Target, HTH rpiR-type domain-containing protein: MFLKNLKQHYDRLSVNEQEVIDYLMRQKEIESLTLKTISNELFISSSTVIRACKKLGYQTYNELRYDLRLSKELKKIKPS

Starting nanobody, numbered sequentially along the chain: EVQLVESGGGLVQAGGSLRLSCVASGITLSGYAIAWYRQPPGNERDWVATIIIDLELLADSVKGRFTVSRDNAKNTLYLQMNSLEPEDTATYYCWDFSHKIWGQGTLVTVSS

Folding the sequences together gives this model.
């Protein structure tokens, strides 16, 4: 589901919103990452993270994180 | 020092093809999301294509005409542009999300 949402909506993301998604896709593990940790690491507002999630069709960051983690566990997204 | 250098731009007739290259130094492209953007004359930069890990993402305006690929041995990102239209005229940049760097750009001009 995550990869379909990404392909369908990625064009609607701003540069900073794309950066958020790129960052999350490259992490080996994302369960410990919160809005605050993402914001601090990327020097991007939490509102930007939230907008990226919503543009991809998720109501919350937690929904996106769950779907992305499932995609990583099925080896549909390989970090290296 | 991380650098991105674009090349392959030029003047081409509508319907023609060009292949752009983005050569990276200071990083290994296989581990990073690298994107192509373009800036038409007098306009903002627009996203064109991204390759994240092995996933190809394309803007709706270029789907079916452009492809993006990576050659890890040459540390190079490619943008193959086919069926070019005058609206594709722009300076094309590559962008590295991790290091937040742009290349210097390569100009593509499509004449009717």
């Amino acid at each position: 589901m995550f990869l379909k949402n990404l392909k369908q909506h990625y064009d609607r993301l701003s540069v900073n919103e794309q950066e958020v998604i790129d960052y999350l896709m490259r992490q080996k593990e994302i369960e410990s990452l919160t809005l605050k940790t993402i914001s601090n690491e990327l020097f991007i507002s939490s509102s930007t993270v939230i907008r990226a999630c919503k543009k991809l069709g998720y109501q919350t960051y937690n929904e996106l994180r769950y779907d992305l983690r499932l995609s990583k566990e099925l080896k549909k997204i390989k970090p290296s | 020092e991380v650098q991105l250098v674009e090349s392959g731009g030029g003047l081409v007739q509508a319907g023609g093809s060009l292949r752009l290259s983005c050569v990276a130094s200071g990083i290994t492209l296989s581990g990073y999301a690298i994107a192509w953007y373009r800036q038409p004359p007098g306009n903002e930069r627009d996203w064109v294509a991204t390759i994240i890990i092995d996933l190809e993402l394309l803007a709706d305006s270029v789907k079916g005409r452009f492809t993006v690929s990576r050659d890890n041995a040459k540390n190079t990102l490619y943008l193959q542009m086919n069926s070019l239209e005058p609206e594709d005229t722009a300076t094309y940049y590559c962008w590295d999300f991790s290091h937040k760097i742009w290349g210097q750009g390569t100009l593509v001009t499509v004449s009717s």

All structures and effects described here came from a structure prediction model, not from measurement, and real binding may differ.

## Design 1: S30A, G31P, W95Y

The replacements S30A, G31P and W95Y left predicted affinity about level and were not kept. In CDR3, tyrosine packed against target V15 as tryptophan had, while CDR1 positions 30 and 31 remained peripheral. Binder I53 gained contact with target R26, and binder D60 lost its backbone hydrogen bond to target D11.

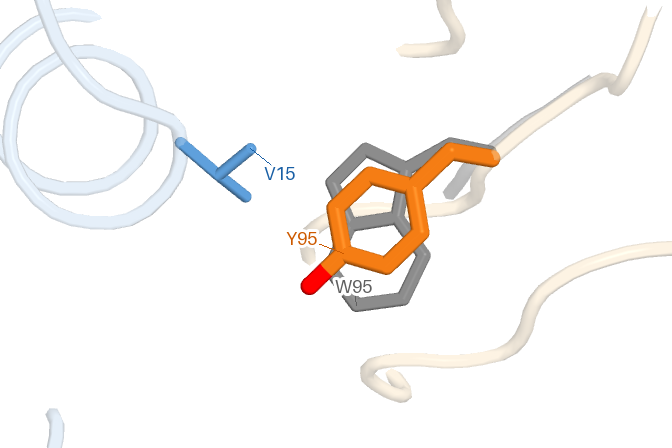
W95Y, with the old side chain in gray, the new one in orange and target V15 in blue. In every panel, a dashed line is a polar contact in that particular model; a bond that most other predictions lack is treated as absent in the text.

## Design 2: I53W, L57T, F97K

With I53W, L57T and F97K, predicted affinity fell sharply. In the parent sequence, I53 had rested on target K78, L57 on target L6, K7 and Y10, and F97 on target Q18, E19 and D22. The variant could not be placed reliably, so disrupted packing was only a plausible cause.

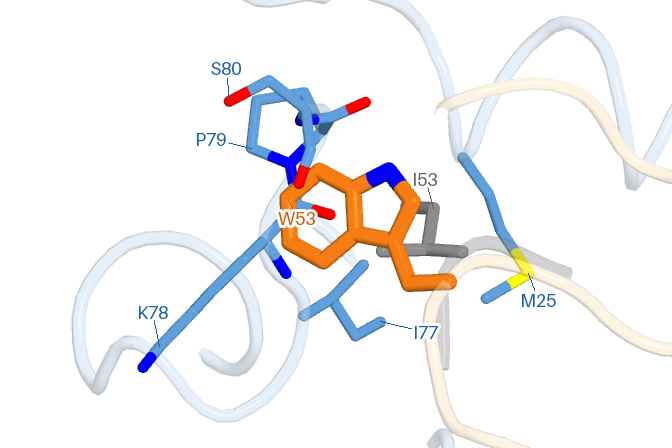
I53W superimposed on the parent pose, near target M25, I77, K78 and P79.

## Design 3: K100N

K100N alone was expected to give a weaker binder. The CDR3 lysine had packed against target E19, formed a salt bridge with it and donated a hydrogen bond to the target L42 backbone. No dependable pose emerged, but a short, neutral asparagine cannot supply that salt bridge.

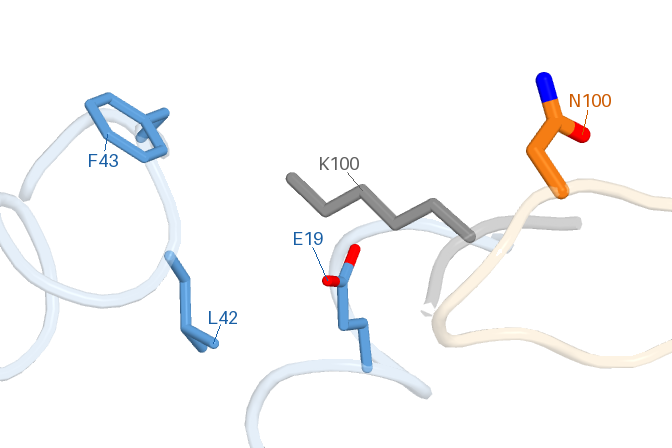
K100N beside target E19, L42 and F43.

## Design 4: L57R, F97H, K100F

Combining L57R, F97H and K100F lowered predicted affinity greatly. The binder gave up two hydrophobic contact residues along with the positive charge that had paired with target E19. Its placement became uncertain, and the three effects could not be separated.

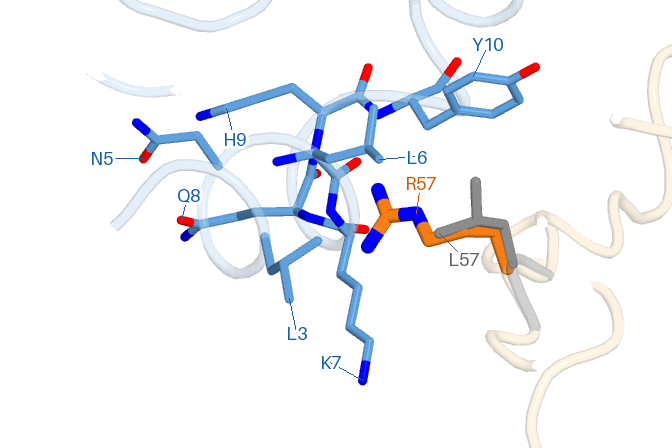
L57R laid over the parent pose, near target L6, K7 and Y10.

## Design 5: F97E

The single replacement F97E produced a much weaker predicted binder. The phenylalanine ring had covered target Q18, E19 and D22. Although the new contacts were unresolved, glutamate probably both sacrificed this packing and brought a repelling charge toward two acidic residues.

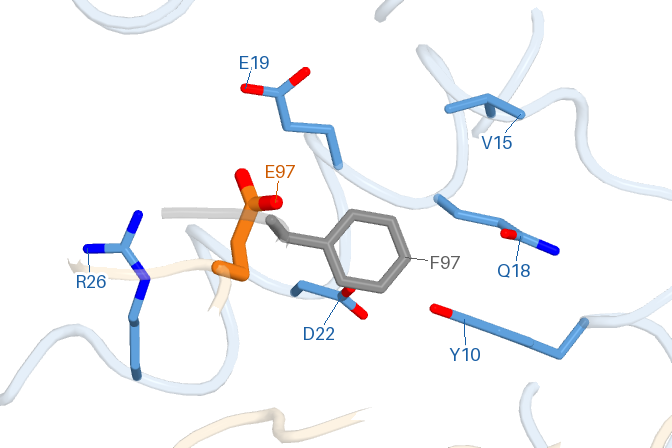
F97E with target Q18, E19, D22 and their neighbors.

## Design 6: A33P, A59P, K100P

Predicted affinity fell with A33P, A59P and K100P. Binder A33 had packed against target D22, whereas A59 had only grazed target D11. The variant had no trustworthy pose. Losing the lysine's salt bridge, as in design 3, may have contributed, as may the backbone constraints of proline.

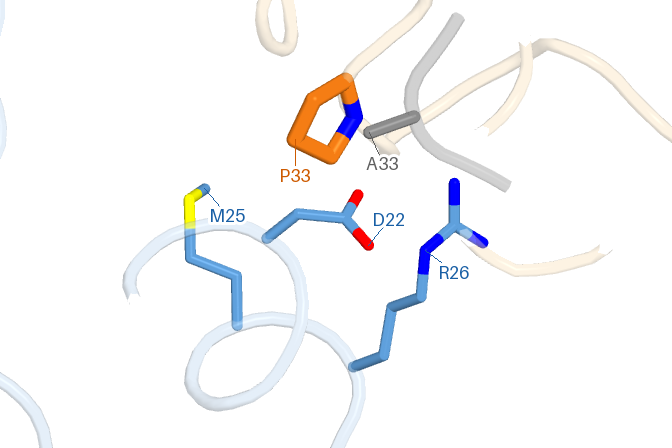
A33P near target D22, M25 and R26.

## Design 7: I53F

I53F made no appreciable difference to predicted affinity, and the starting nanobody remained the parent sequence. This CDR2 position exchanged contact with target K78 for contact with target M25 and R26, while binder W95 lost its packing against target V15. The gains and losses may have offset each other.

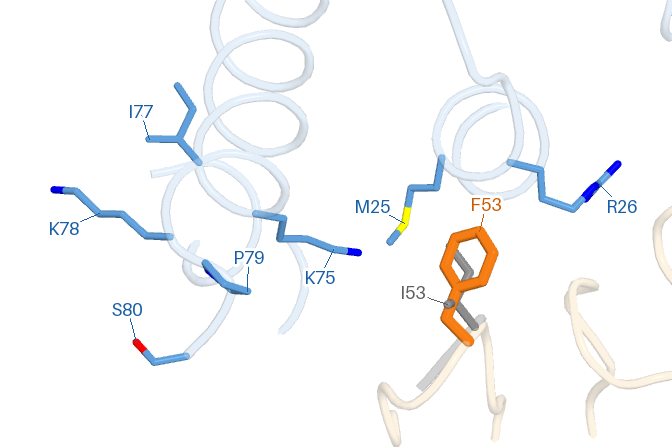
I53F among target M25, R26, I77, K78 and P79.

## Design 8: A33S

Predicted affinity rose with A33S, and this design became the parent sequence. Serine lay against target D22 as alanine had, and binder S30 gained a backbone hydrogen bond to target S80. A small hydroxyl-bearing side chain plausibly suited the charged surroundings, although it formed no hydrogen bond to the target in this model.

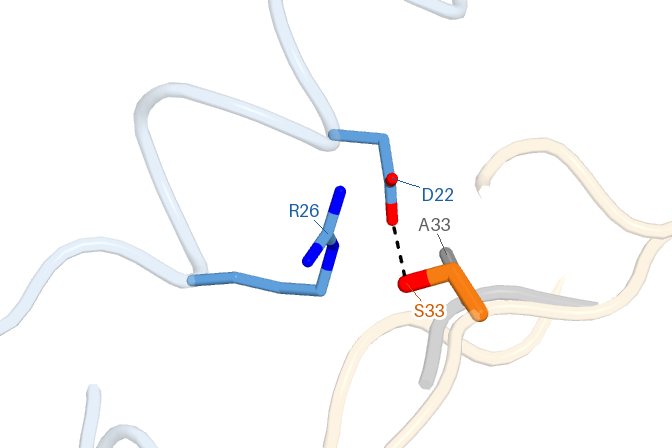
A33S beside target D22 and R26.

## Design 9: S33R, F97N, S98W

The design carrying S33R, F97N and S98W was expected to be a far weaker binder. R33 hydrogen-bonded to target Q18 and N97 to target E19, while W98 made only glancing contacts. However, the ring at position 97 was gone, binder Y37 lost its contacts with target V15 and Q18, and binder W47 also lost target Q18. The new polar contacts apparently did not compensate.

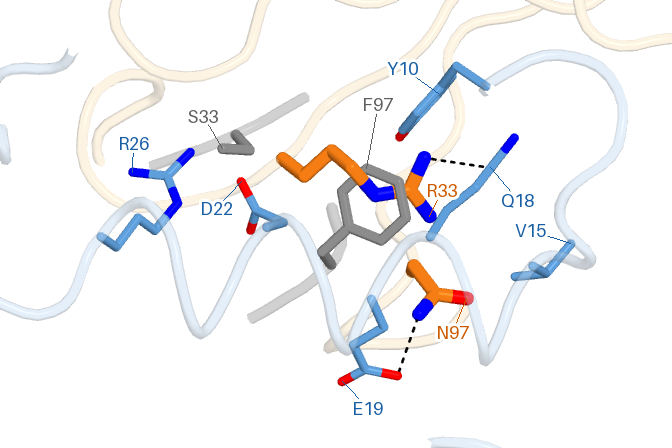
S33R and F97N with target V15, Q18, E19 and D22.

## Design 10: G31E, I53F, E56L

Together, G31E, I53F and E56L raised predicted affinity, and all three were carried forward. E31 made a backbone hydrogen bond to target R26. F53 retained the isoleucine's contacts with target K78 and P79 and added target R26 and I77, while position 56 stayed out of steady contact.

Elsewhere, binder T50 gained packing and a hydrogen bond with target Y10, although binder S30, S33 and D60 lost contacts. The broader ring may have helped, but I53F alone had been neutral in design 7, so no single replacement could be credited.

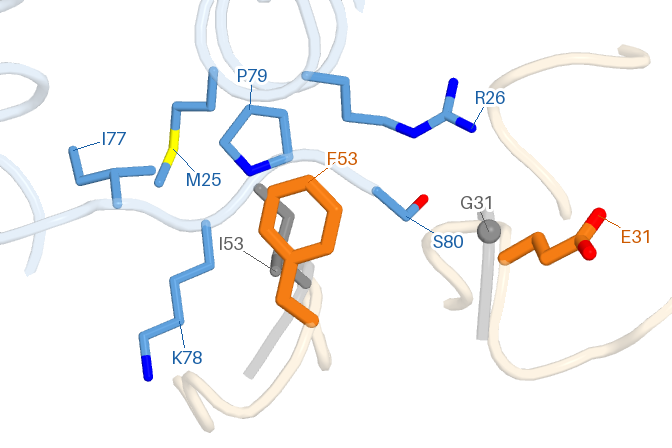
I53F and G31E with target R26, I77, K78 and P79.

## Design 11: L55I

L55I gave a stronger predicted binder and entered the parent sequence. Leucine had only brushed target L3, L6, K7 and M25, whereas isoleucine settled against target L3. Branching closer to the backbone seemed to fit this largely hydrophobic patch better, even though binder K100 lost its packing against target E19.

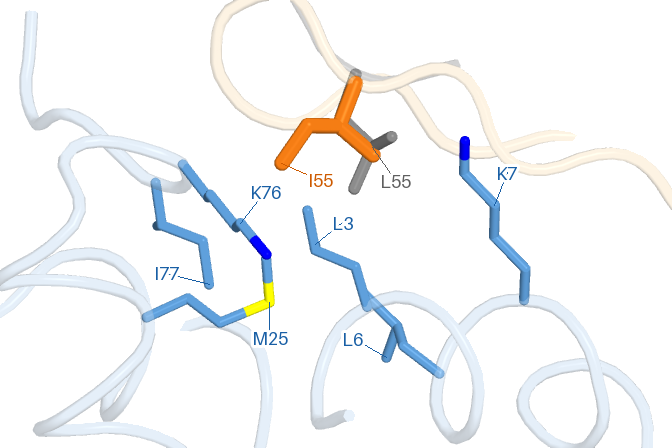
L55I near target L3, L6, K7 and M25.

## Design 12: E31G, I55L, L58Y

After E31G, I55L and L58Y, predicted affinity dropped steeply. The two reversions removed the backbone hydrogen bond to target R26 and loosened contact with target L3. Y58 made no lasting contact, and binder T50 lost its hydrogen bond to target Y10. Given design 11, I55L probably explained part of the decline.

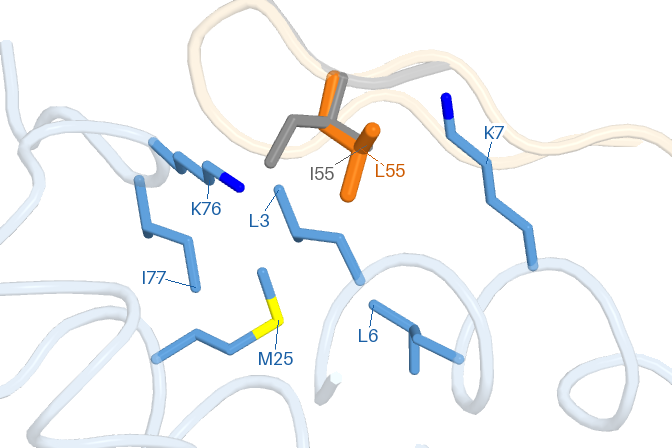
I55L near target L3, L6, K7 and M25.

## Design 13: K100S

K100S reduced predicted affinity. Serine kept neither the salt bridge to target E19 nor the hydrogen bond to the target L42 backbone. Binder S98 gained a hydrogen bond to target R26, while binder T50 lost its bond to target Y10. As with asparagine, the result suggested that position 100 needed length and positive charge.

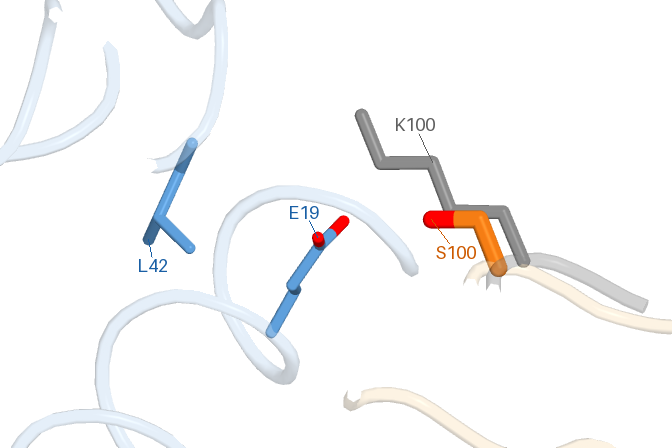
K100S beside target E19 and L42.

## Design 14: E31A, L57W, W95E

E31A, L57W and W95E were expected to weaken binding substantially. No reliable arrangement of the complex was found. Tryptophan may have crowded the leucine's site on target L6, K7 and Y10, and glutamate was probably a poor substitute for the ring against target V15, but neither effect was isolated.

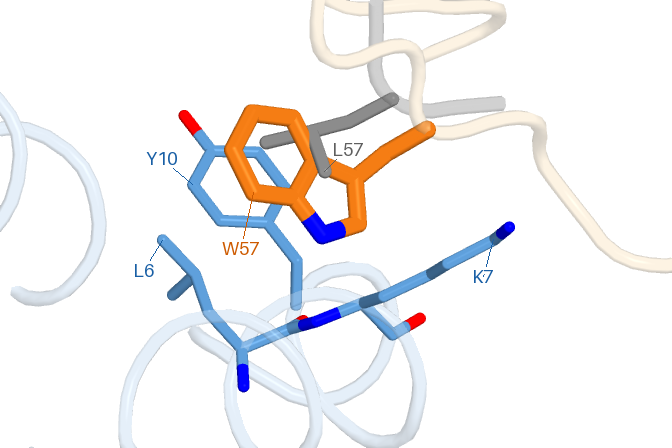
L57W with target L6, K7 and Y10.

## Design 15: I52L

With I52L alone, predicted affinity fell a long way. Leucine kept contact with target M25 and added target D22, but nearby binder T50 lost both its packing and its hydrogen bond with target Y10. The altered branching may have disturbed the seating of CDR2, although the contacts did not fully explain so large a loss.

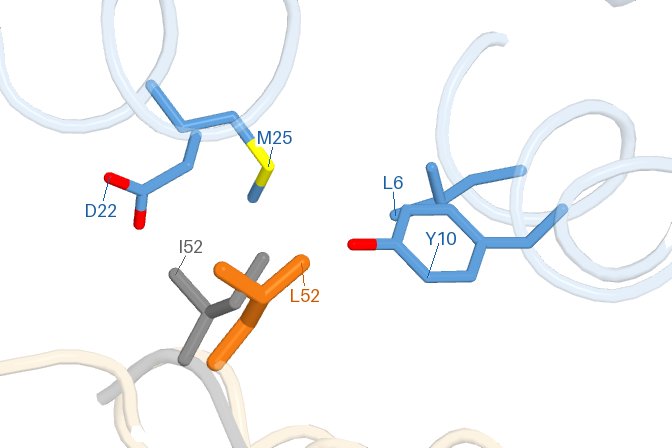
I52L among target L6, Y10, D22 and M25.

## Design 16: Y32N, F53L, L57G

The replacements Y32N, F53L and L57G yielded a much weaker predicted binder. Y32 had merely skimmed target R26, but F53 had spanned target M25, R26 and the I77–P79 loop, and L57 had covered target L6, K7 and Y10. The new pose was uncertain, though the smaller residues presumably buried less surface.

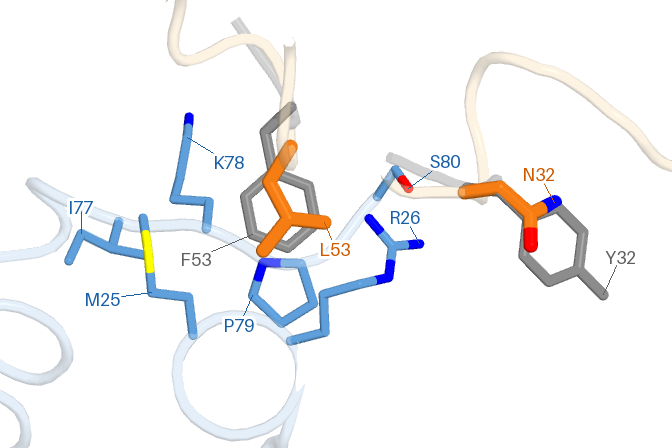
F53L and Y32N overlaid on the parent pose, with target M25, R26 and I77–S80.

## Design 17: Y32H, H99S, K100R

Predicted affinity increased with Y32H, H99S and K100R, and all three were retained. Arginine preserved the salt bridge to target E19 and the hydrogen bond to the target L42 backbone, and it restored packing against E19. Binder position 32 still only grazed target R26, and position 99 made no steady contact. The contacts pointed toward arginine, but it was not tested alone.

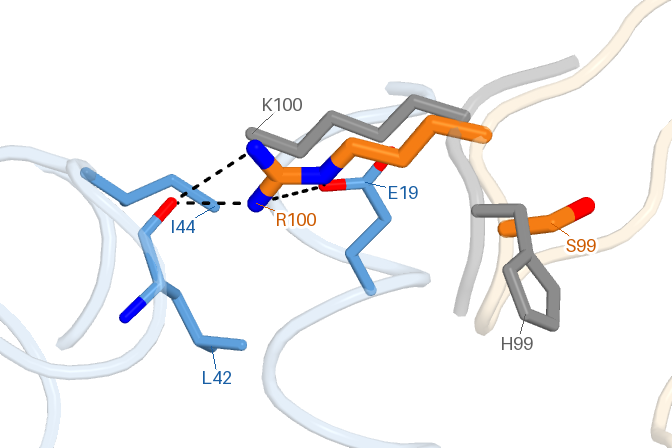
K100R and H99S with target E19, L42 and I44.

## Design 18: S33F, I55L, F97L

S33F, I55L and F97L brought a large fall in predicted affinity. In the parent sequence, S33 now hydrogen-bonded to target D22 and R26, which a phenylalanine side chain cannot do. The other replacements removed the isoleucine against target L3 and the ring over target Q18, E19 and D22. Without a credible pose, these explanations remained tentative.

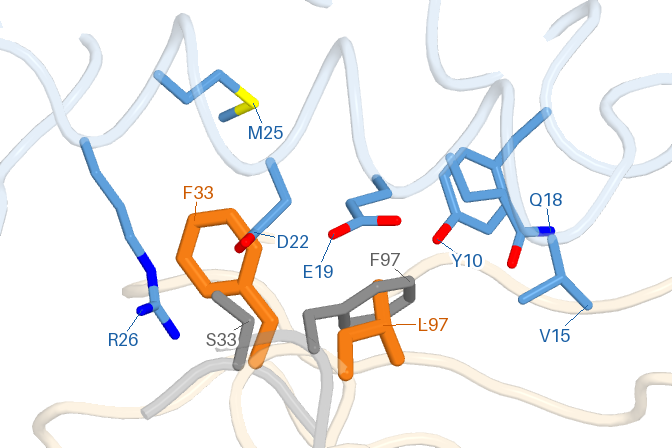
F97L and S33F with target Q18, E19, D22 and R26.

## Final sequence and target preferences

Design 17 was the best overall and was expected to be a far stronger binder than the starting nanobody, with a confidently modelled interface. It carried G31E, Y32H, A33S, I53F, L55I, E56L, H99S and K100R.

Final sequence: EVQLVESGGGLVQAGGSLRLSCVASGITLSEHSIAWYRQPPGNERDWVATIIFDILLLADSVKGRFTVSRDNAKNTLYLQMNSLEPEDTATYYCWDFSSRIWGQGTLVTVSS

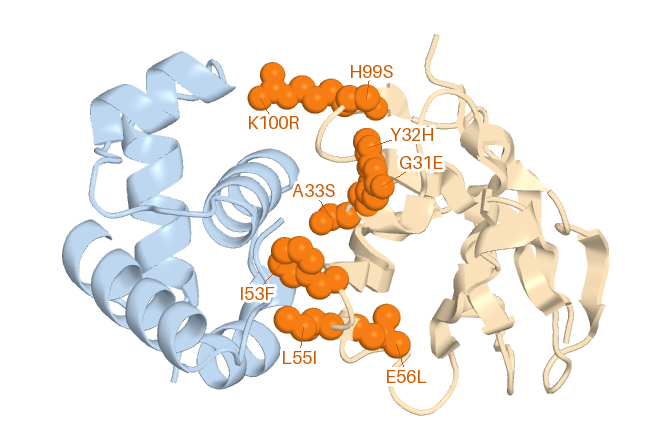
The final complex, with the target in pale blue, the binder in pale orange and side chains that differ from the start as orange spheres.

On the target's acidic helix, the predictions favored phenylalanine at binder position 97, over target Q18, E19 and D22, and a long, positive side chain at 100, reaching target E19 and the L42 backbone. A small polar serine suited position 33, beside target D22 and R26. An aromatic residue at 95 covered target V15, supported by the unvaried framework residues Y37 and W47 around target Q18.

In CDR2, they favored closely fitted hydrophobic residues: I52 on target M25, I55 on target L3, and L57 on target L6, K7 and Y10. The preferred combination also placed F53 between target R26 and the I77–P79 loop, with hydrogen bonds from binder T50 to target Y10 and from the binder E31 backbone to target R26.

The predictions argued against glutamate at 97, short neutral residues at 100 and leucine at 52. Bulky residues at 33 and departures from leucine at 57 also fared poorly, although these were tested only alongside other replacements.